A binder for this site on a molecular chaperone from Erwiniaceae had to cover a greasy patch of helical surface while also accommodating the acidic side chains and polar loop around it. Nonpolar groups generally benefit from being buried, whereas charged and polar groups pay for leaving water unless they find a partner. All structures and binding outcomes described here are computational predictions, and none was measured.

Target sequence: MMKIRYLALLLTIVSFGGTATTDISELEKKITTLGPKKTIAQLYANNEKEWLLVTSKIAQGDQSWLQLAAQLAPGADADSAESLSSALGLAIPHNPTGVLAITSERYPPLAMVNVCSLPFYSMNEIELNQYVVDAIRALYNVPNGKACLDKIVSTIGQSDEYHEDN

Starting binder: MSFKERVMELFREIEEKFGKYEEVKRRAEMVLSVAKQLPPEQLKLFAIQFGLGSLDVLIEKIKKESPEDAKIIESYKKKLEEEIKKA

Here is the predicted structure of the unmutated complex.
């Protein structure tokens, strides 16, 4: 049996330098191997670039990205939990049934009270007004949507401002 | 006049009379923007949850500056309650 002594042959296993942060299967693999906490920490590296990309994808409401959010939630800290709740809140107009299906009181970023409480920092009044319309339209006829809808509308109605302060 | 038209007229009138209060202007403009885009049954939910809630907040805030203005806004809240009951 011949020993492989050339470093050039071993360099073929140094296969990739690019990230696959938009590839769900690669992110799921990271969660499985590192756990959700370390996966989130890696996504936060490099000025949160990868984290913002992942939360942007979650906000679009595709089922596979919503499931990824549910897998990340157990590893979230205070800042990443707020980011996840915000992304899930933004997903409501696009996929209300999918968001409601993953709500869970066990993990703060998935809790209905956090997802349905207008968890947005950067919306201006015009954006917030349009979100409320879109969320009402999306949730009104959805089974089990009433509690989330009531929370959204009551939150904005009771506040002195359009977003909740922490 | 439809429920939607009556809700919108009520909040236009509130904004005209009390738009000097920035919080009145902001909340009235949200009601007008939302009501324009919602069918009547969804608007009824919004009018109950947001509309009445907003008027309660405004009444308490404005009472500290002008009890007279707050009393007029209370009359608008009663009108909104009546319109919600009819719908």
């Amino acid at each position: 049996m011949m020993k492989i002594r050339y470093l050039a042959l071993l360099l073929t296993i140094v296969s990739f330098g690019g990230t696959a942060t938009t590839d769900i299967s690669e992110l799921e693999k990271k969660i499985t191997t590192l756990g959700p906490k370390k996966t989130i920490a890696q996504l936060y590296a490099n000025n949160e670039k990868e984290w913002l990309l992942v939360t942007s994808k979650i906000a679009q409401g595709d089922q596979s990205w919503l499931q990824l959010a549910a897998q990340l939630a157990p590893g979230a800290d205070a800042d990443s939990a707020e980011s996840l709740s915000s992304a899930l809140g933004l997903a409501i107009p696009h996929n209300p049934t999918g968001v409601l299906a993953i709500t869970s009181e066990r993990y703060p970023p998935l809790a209905m009270v956090n997802v349905c409480s207008l968890p947005f920092y950067s919306m201006n009044e015009i954006e917030l007004n349009q979100y409320v319309v879109d969320a009402i339209r999306a949730l009104y006829n959805v089974p089990n949507g009433k509690a989330c809808l009531d929370k959204i509308v009551s939150t904005i109605g009771q506040s002195d401002e359009y977003h909740e302060d922490n | 006049m439809s429920f939607k038209e009556r809700v919108m007229e009520l909040f236009r009138e509130i904004e005209e009379k009390f738009g000097k209060y920035e919080e009145v202007k902001r909340r009235a403009e949200m009601v007008l923007s939302v009501a324009k885009q919602l069918p009547p049954e969804q608007l009824k939910l919004f009018a109950i949850q947001f509309g009445l809630g907003s008027l309660d907040v405004l009444i308490e805030k404005i009472k500290k500056e002008s009890p007279e203005d707050a009393k007029i806004i209370e009359s608008y809240k009663k009108k909104l309650e009546e319109e919600i009951k009819k719908a």

The binder had 87 residues, so every residue numbered above 100 here belongs to the target. Its second and third helices faced a nonpolar surface that included V132, V133, I136, Y140, L149, V153 and I156, bordered by E125, D150 and the loop from S159 onward. Each round made one or more swaps in the working design, the best binder up to that point, and was compared with it.

## Round 1: G53A

G53A was favored by the calculation. Glycine in the binder's third helix had only grazed target G157, whereas alanine rested against it, and binder F46 gained contact with V132. The added methyl group probably filled a small gap, and alanine also suits a helix better than glycine. The swap entered the working design.

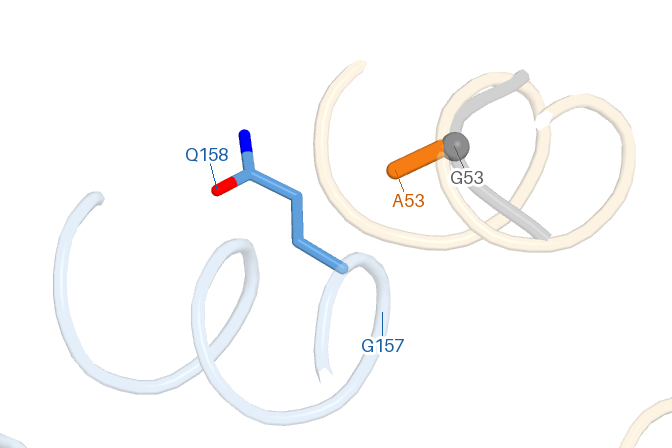
G53A beside target G157 and Q158, with the old side chain in gray, the new one in orange and target residues in blue. Only one of the repeated predictions is pictured each time, with dashes for its possible hydrogen bonds; the description keeps to bonds found in a majority of the models.

## Round 2: R27N and Q49L

Together, R27N and Q49L gave a large predicted loss. Binder R27 had hydrogen-bonded to the backbone of target G157 and S159, and Q49 had lain against D150, V153 and S154. The variant could not be placed reliably, so its new contacts were unknown. Asparagine may have been too short to reach the backbone, but neither swap could be singled out. Both were dropped.

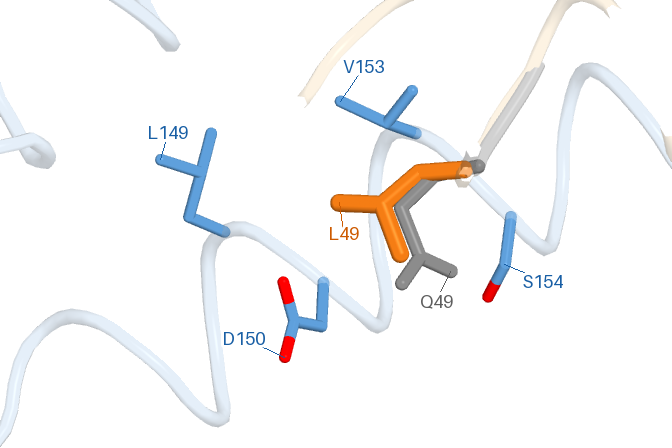
Q49L near target L149, D150, V153 and S154, with the variant laid onto the earlier design's pose.

## Round 3: E15Y, R27K and Q49E

The variant with E15Y, R27K and Q49E ranked far worse. Position 15, in the binder's first helix, had no consistent target contact as either residue. K27 kept arginine's backbone hydrogen bonds and added one to I156, while binder S54 gained one to G157. E49 retained glutamine's contacts but put a negative charge beside target D150. Repulsion may have contributed, though the contacts did not clearly explain so large a drop. The set was discarded.

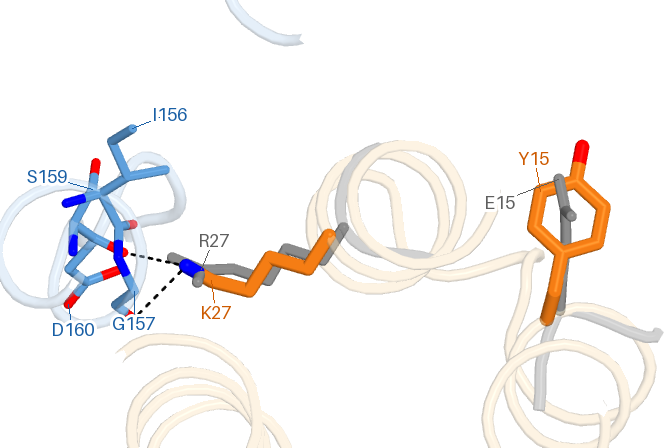
R27K and E15Y, shown with target I156, G157, S159 and D160.

## Round 4: L45Y and Q49E

With L45Y and Q49E, the design was expected to be a much stronger binder. In the third helix, L45 had touched target Y140 and L149. Tyrosine kept these contacts, reached V153 and hydrogen-bonded to both the side chain and backbone of D150. E49 remained near the like charge of D150 and lost glutamine's packing, and binder A53 came away from G157.

A ring tipped with a hydroxyl plausibly suited this boundary between nonpolar and acidic surface, although the swaps were not tested separately. Both were kept, showing that Q49E could be part of a gain as well as a loss.

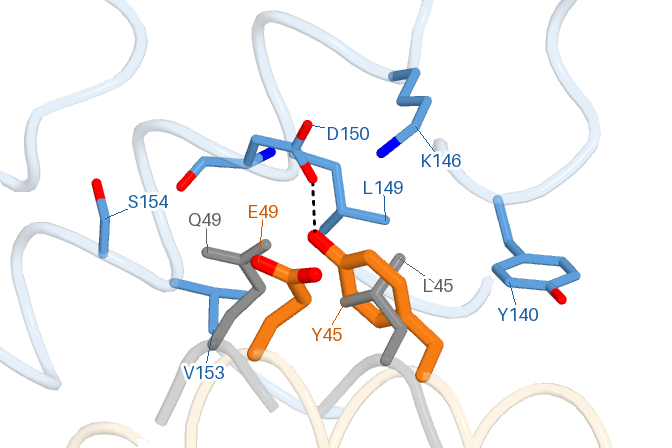
L45Y and Q49E among target Y140, K146, L149, D150, V153 and S154.

## Round 5: E22K, M30Q and L38S

The calculation strongly disfavored E22K, M30Q and L38S in combination. Binder E22 had no regular partner on the target, but M30 had nestled against L128, N129 and I156, and L38, in the loop after the second helix, against I136 and R137. No dependable complex emerged for the variant. Making these hydrophobic side chains polar probably weakened the covering of the greasy patch, and the working design stayed unchanged.

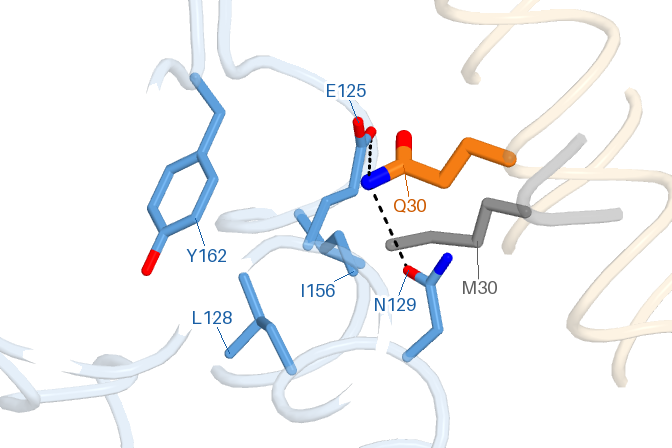
M30Q with target E125, L128, N129, I156 and Y162.

## Round 6: R26F

R26F ranked worse. Arginine in the binder's second helix had leaned on target E125 and Y162 and formed a salt bridge with E125. Phenylalanine touched both and also L128, and binder A53 regained G157, but the salt bridge was gone. Extra nonpolar contact apparently could not replace a positive charge at this acidic edge, so R26 stayed.

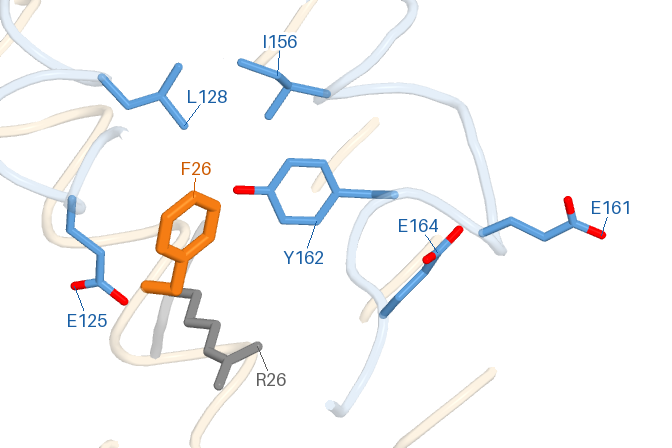
R26F beside target E125, L128, I156, E161, Y162 and E164.

## Round 7: F50M

F50M produced a predicted loss. The ring of binder F50, in the third helix, had covered target I156 and G157, while methionine reached only G157. Binder M30 also lost L128, although E29 no longer sat near the like charge of E125. A broad, rigid ring seemed to fit this stretch better than a flexible chain, and F50 was retained.

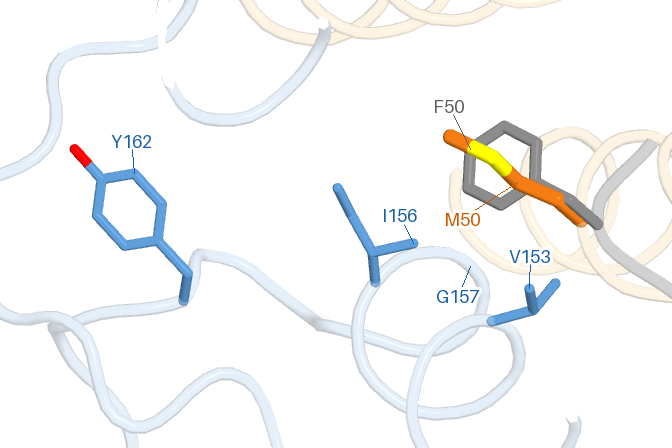
F50M with target V153, I156, G157 and Y162.

## Round 8: Y45H

Y45H was expected to make a much weaker binder. Histidine still touched target L149 and hydrogen-bonded to the D150 side chain, but it lost Y140, V153 and the bond to the D150 backbone. Binder M30 lost L128 as well. This lone swap suggested that a hydrogen bond to D150 was not enough, and that tyrosine's reach and larger nonpolar face mattered. Y45 remained.

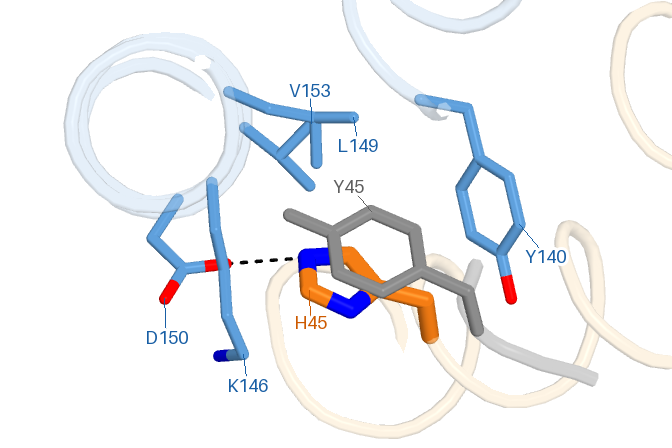
Y45H among target Y140, K146, L149, D150 and V153.

## Round 9: Q37F, E41Y and Q42L

Combining Q37F, E41Y and Q42L ranked far worse. Binder Q37 had hydrogen-bonded to target Q130, touched V133 and used its own backbone to bond with R137. E41 had rested on Y140, and Q42 on I136 and Y140. The variant's position on the target was too uncertain to interpret. Hydrophobic replacements may have suited this partly polar rim poorly, and none was adopted.

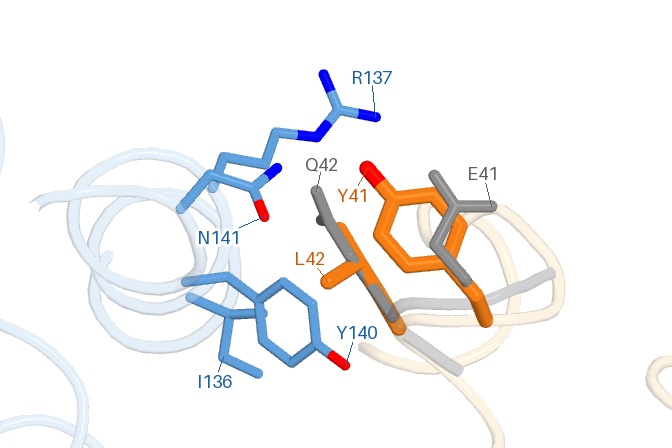
Q42L and E41Y near target I136, R137, Y140 and N141.

## Round 10: E23L, R27K and E29R

E23L, R27K and E29R, all in the binder's second helix, brought a predicted gain. E23 had lain against target D160, and leucine kept that contact without the negative charge while adding Y162. K27 preserved the hydrogen bonds to the G157 and S159 backbone, and both packed against and hydrogen-bonded to Y162. R29 turned a like-charge encounter with E125 into a salt bridge. Binder V57 also reached D160, and K61 bonded to its backbone.

Better charge matching and fuller contact with Y162 were plausible causes, though no swap could take the credit alone. All three joined the working design.

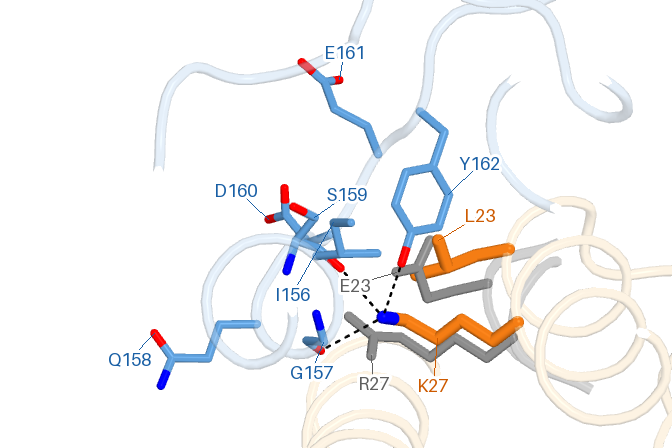
R27K and E23L with target I156, G157, Q158, S159, D160, E161 and Y162.

## Round 11: Y45L and V57E

The pair Y45L and V57E was heavily disfavored. Leucine kept target Y140 and L149 but gave up V153 and the hydrogen bonds to D150. Binder V57 had sat against Q158 and D160, whereas glutamate only brushed G157 and Q158, perhaps repelled by the acidic loop. Binder S33 and V34 gained contacts, but L23 lost D160 and Y162, and R26 lost its packing against E125. Either swap could have contributed, and both were rejected.

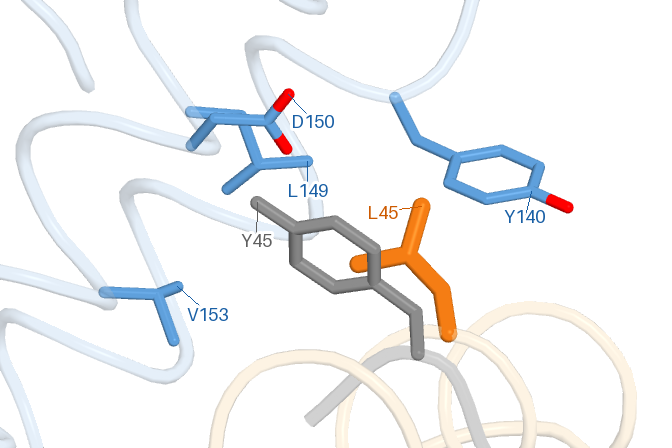
Y45L beside target Y140, L149, D150 and V153.

## Round 12: F46L and F50P

A large predicted loss followed F46L and F50P. Binder F46 had contacted target V132, I136 and V153, and leucine traded V132 for Y140 and L149. Proline touched only V153, abandoning I156 and G157. Despite some new contacts elsewhere, binder K27 lost Y162 and M30 lost L128. Proline lacks a backbone NH and may have distorted the third helix, so the result said little about leucine alone. Both phenylalanines stayed.

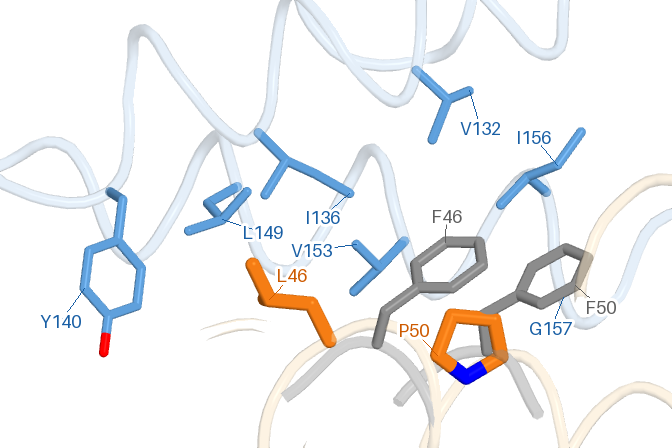
F46L and F50P with target V132, I136, Y140, L149, V153, I156 and G157.

## Round 13: L23S and L38R

L23S with L38R ranked much worse, and the calculation settled on no trustworthy arrangement. Binder L23 had rested against target D160 and Y162, and L38 against V133, I136 and R137. Serine offered little surface for packing, and arginine would have brought a positive charge toward nonpolar residues and R137. These explanations remained tentative, and both leucines were kept.

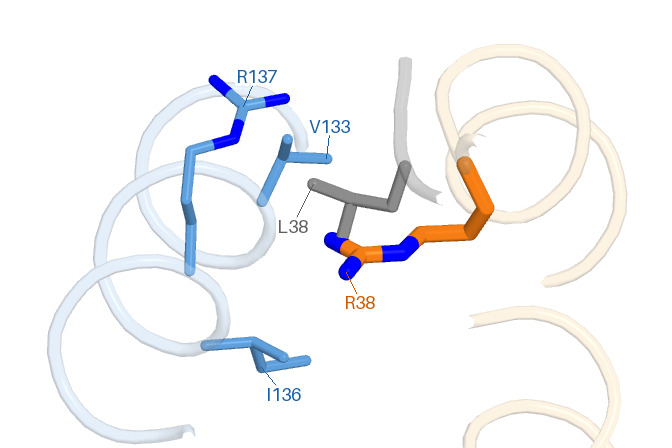
L38R near target V133, I136 and R137.

## Round 14: Q37K and Q42S

The design carrying Q37K and Q42S was expected to be a far weaker binder. K37 reproduced glutamine's contacts with target Q130, V133 and R137, while the shorter S42 kept Y140 but lost I136. Binder S33 and V34 gained contacts around N129, but R26 lost its salt bridge and K27 lost Y162. The modest local changes hardly explained the drop, which may have reflected a shift across the interface. Neither swap was carried forward.

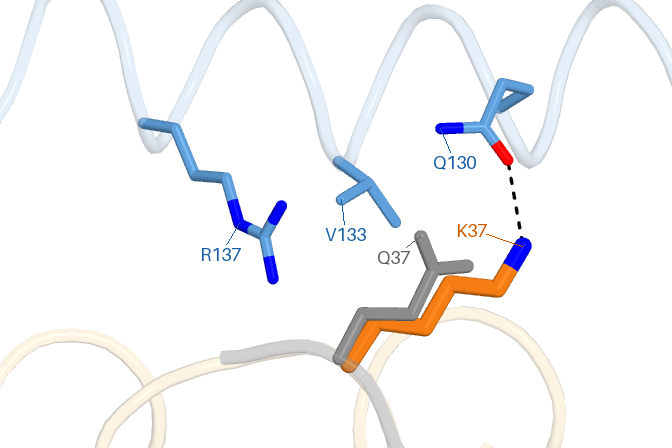
Q37K beside target Q130, V133 and R137.

## Round 15: Q37M, S54D and V57L

Q37M, S54D and V57L were strongly disfavored as a set. Methionine kept target V133 and R137 but lost the hydrogen bond to Q130. Binder S54 had bonded to the G157 backbone, which aspartate scarcely touched, probably because it could not donate a hydrogen bond. L57 matched valine's contacts with Q158 and D160. Binder V34 gained packing, while K27 lost Y162 and R29 its salt bridge. The lost polar pairings plausibly mattered, and the set was dropped.

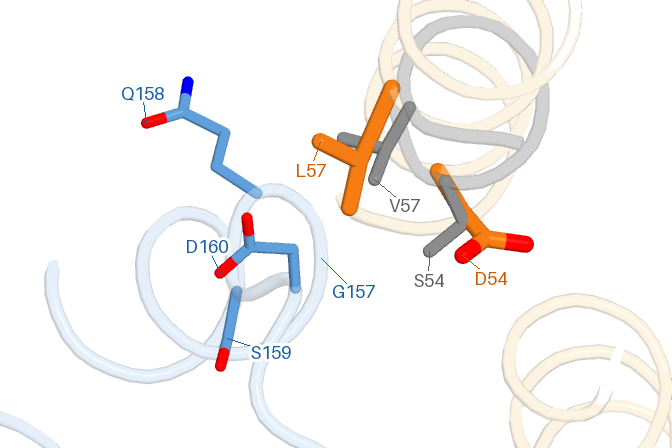
V57L and S54D with target G157, Q158, S159 and D160.

## Round 16: E41M, Q42R and S54D

E41M, Q42R and S54D led to a large predicted loss, with the binder sitting differently on the target. E41 had only skimmed target Y140, and methionine found no lasting partner. R42 left glutamine's place at I136 and Y140 for N129 and I156, hydrogen-bonding to N129. D54 exchanged serine's bond to G157 for a salt bridge with R137. These pairings belonged to another binding arrangement and were no evidence of a better fit in the original one. The working design was unchanged.

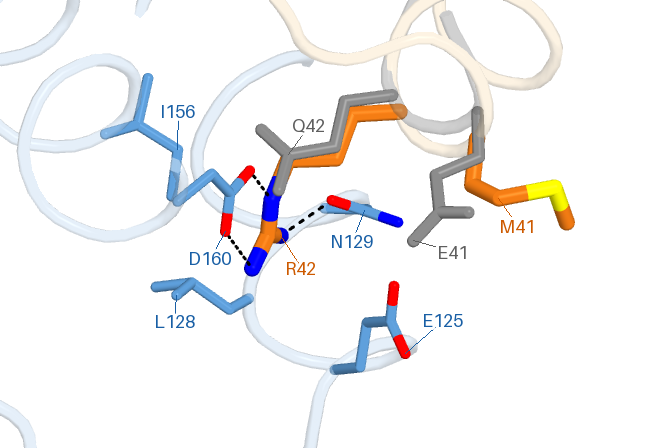
Q42R and E41M with target E125, L128, N129, I156 and D160, the old binder laid onto the new pose.

## Round 17: E49I

E49I ranked about the same. Isoleucine removed the negative charge beside target D150 and settled against V153 and S154. Binder Y45 meanwhile lost V153 and gained a hydrogen bond to the L149 backbone. These changes may have offset one another, or the repulsion may have cost little to begin with. E49 stayed.

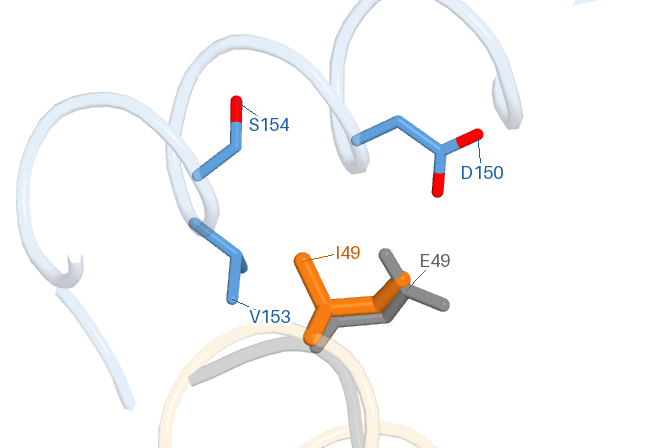
E49I beside target D150, V153 and S154.

## What the target wants

The best design was the one reached in round 10, carrying E23L, R27K, E29R, L45Y, Q49E and G53A. It ranked far better than the starting binder, and its interface was predicted with confidence.

Final binder: MSFKERVMELFREIEEKFGKYELVKRKARMVLSVAKQLPPEQLKYFAIEFGLASLDVLIEKIKKESPEDAKIIESYKKKLEEEIKKA

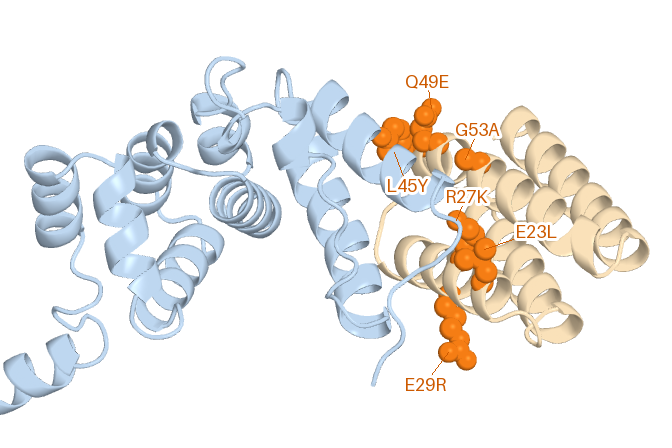
The whole final complex, with the target in pale blue, the binder in pale orange and side chains that differ from the start as orange spheres.

The predictions favored a hydrophobic center, with binder M30, V34, L38, F46 and F50 covering the target's nonpolar surface. Single swaps gave the clearest preferences: tyrosine over histidine at 45, spanning Y140, L149, V153 and D150; phenylalanine over methionine at 50, against I156; arginine over phenylalanine at 26, paired with E125; and alanine over glycine at 53. Position 49 accepted glutamate and isoleucine about equally.

Evidence for the rim came from combined swaps and was less certain. It favored leucine at binder position 23 against Y162, lysine at 27 bonding to the target backbone and Y162, and arginine at 29 facing E125. It also supported keeping Q37 near Q130, Q42 against I136 and Y140, and S54 as a small hydrogen-bond donor to G157.

The calculation disfavored combinations that put polar residues at binder positions 30 or 38, acidic residues at 54 or 57, proline at 50, or hydrophobic residues across 37, 41 and 42. Overall, the predictions favored well-fitted nonpolar side chains in the middle, with positive charges and hydrogen-bond donors toward the target's acidic edges.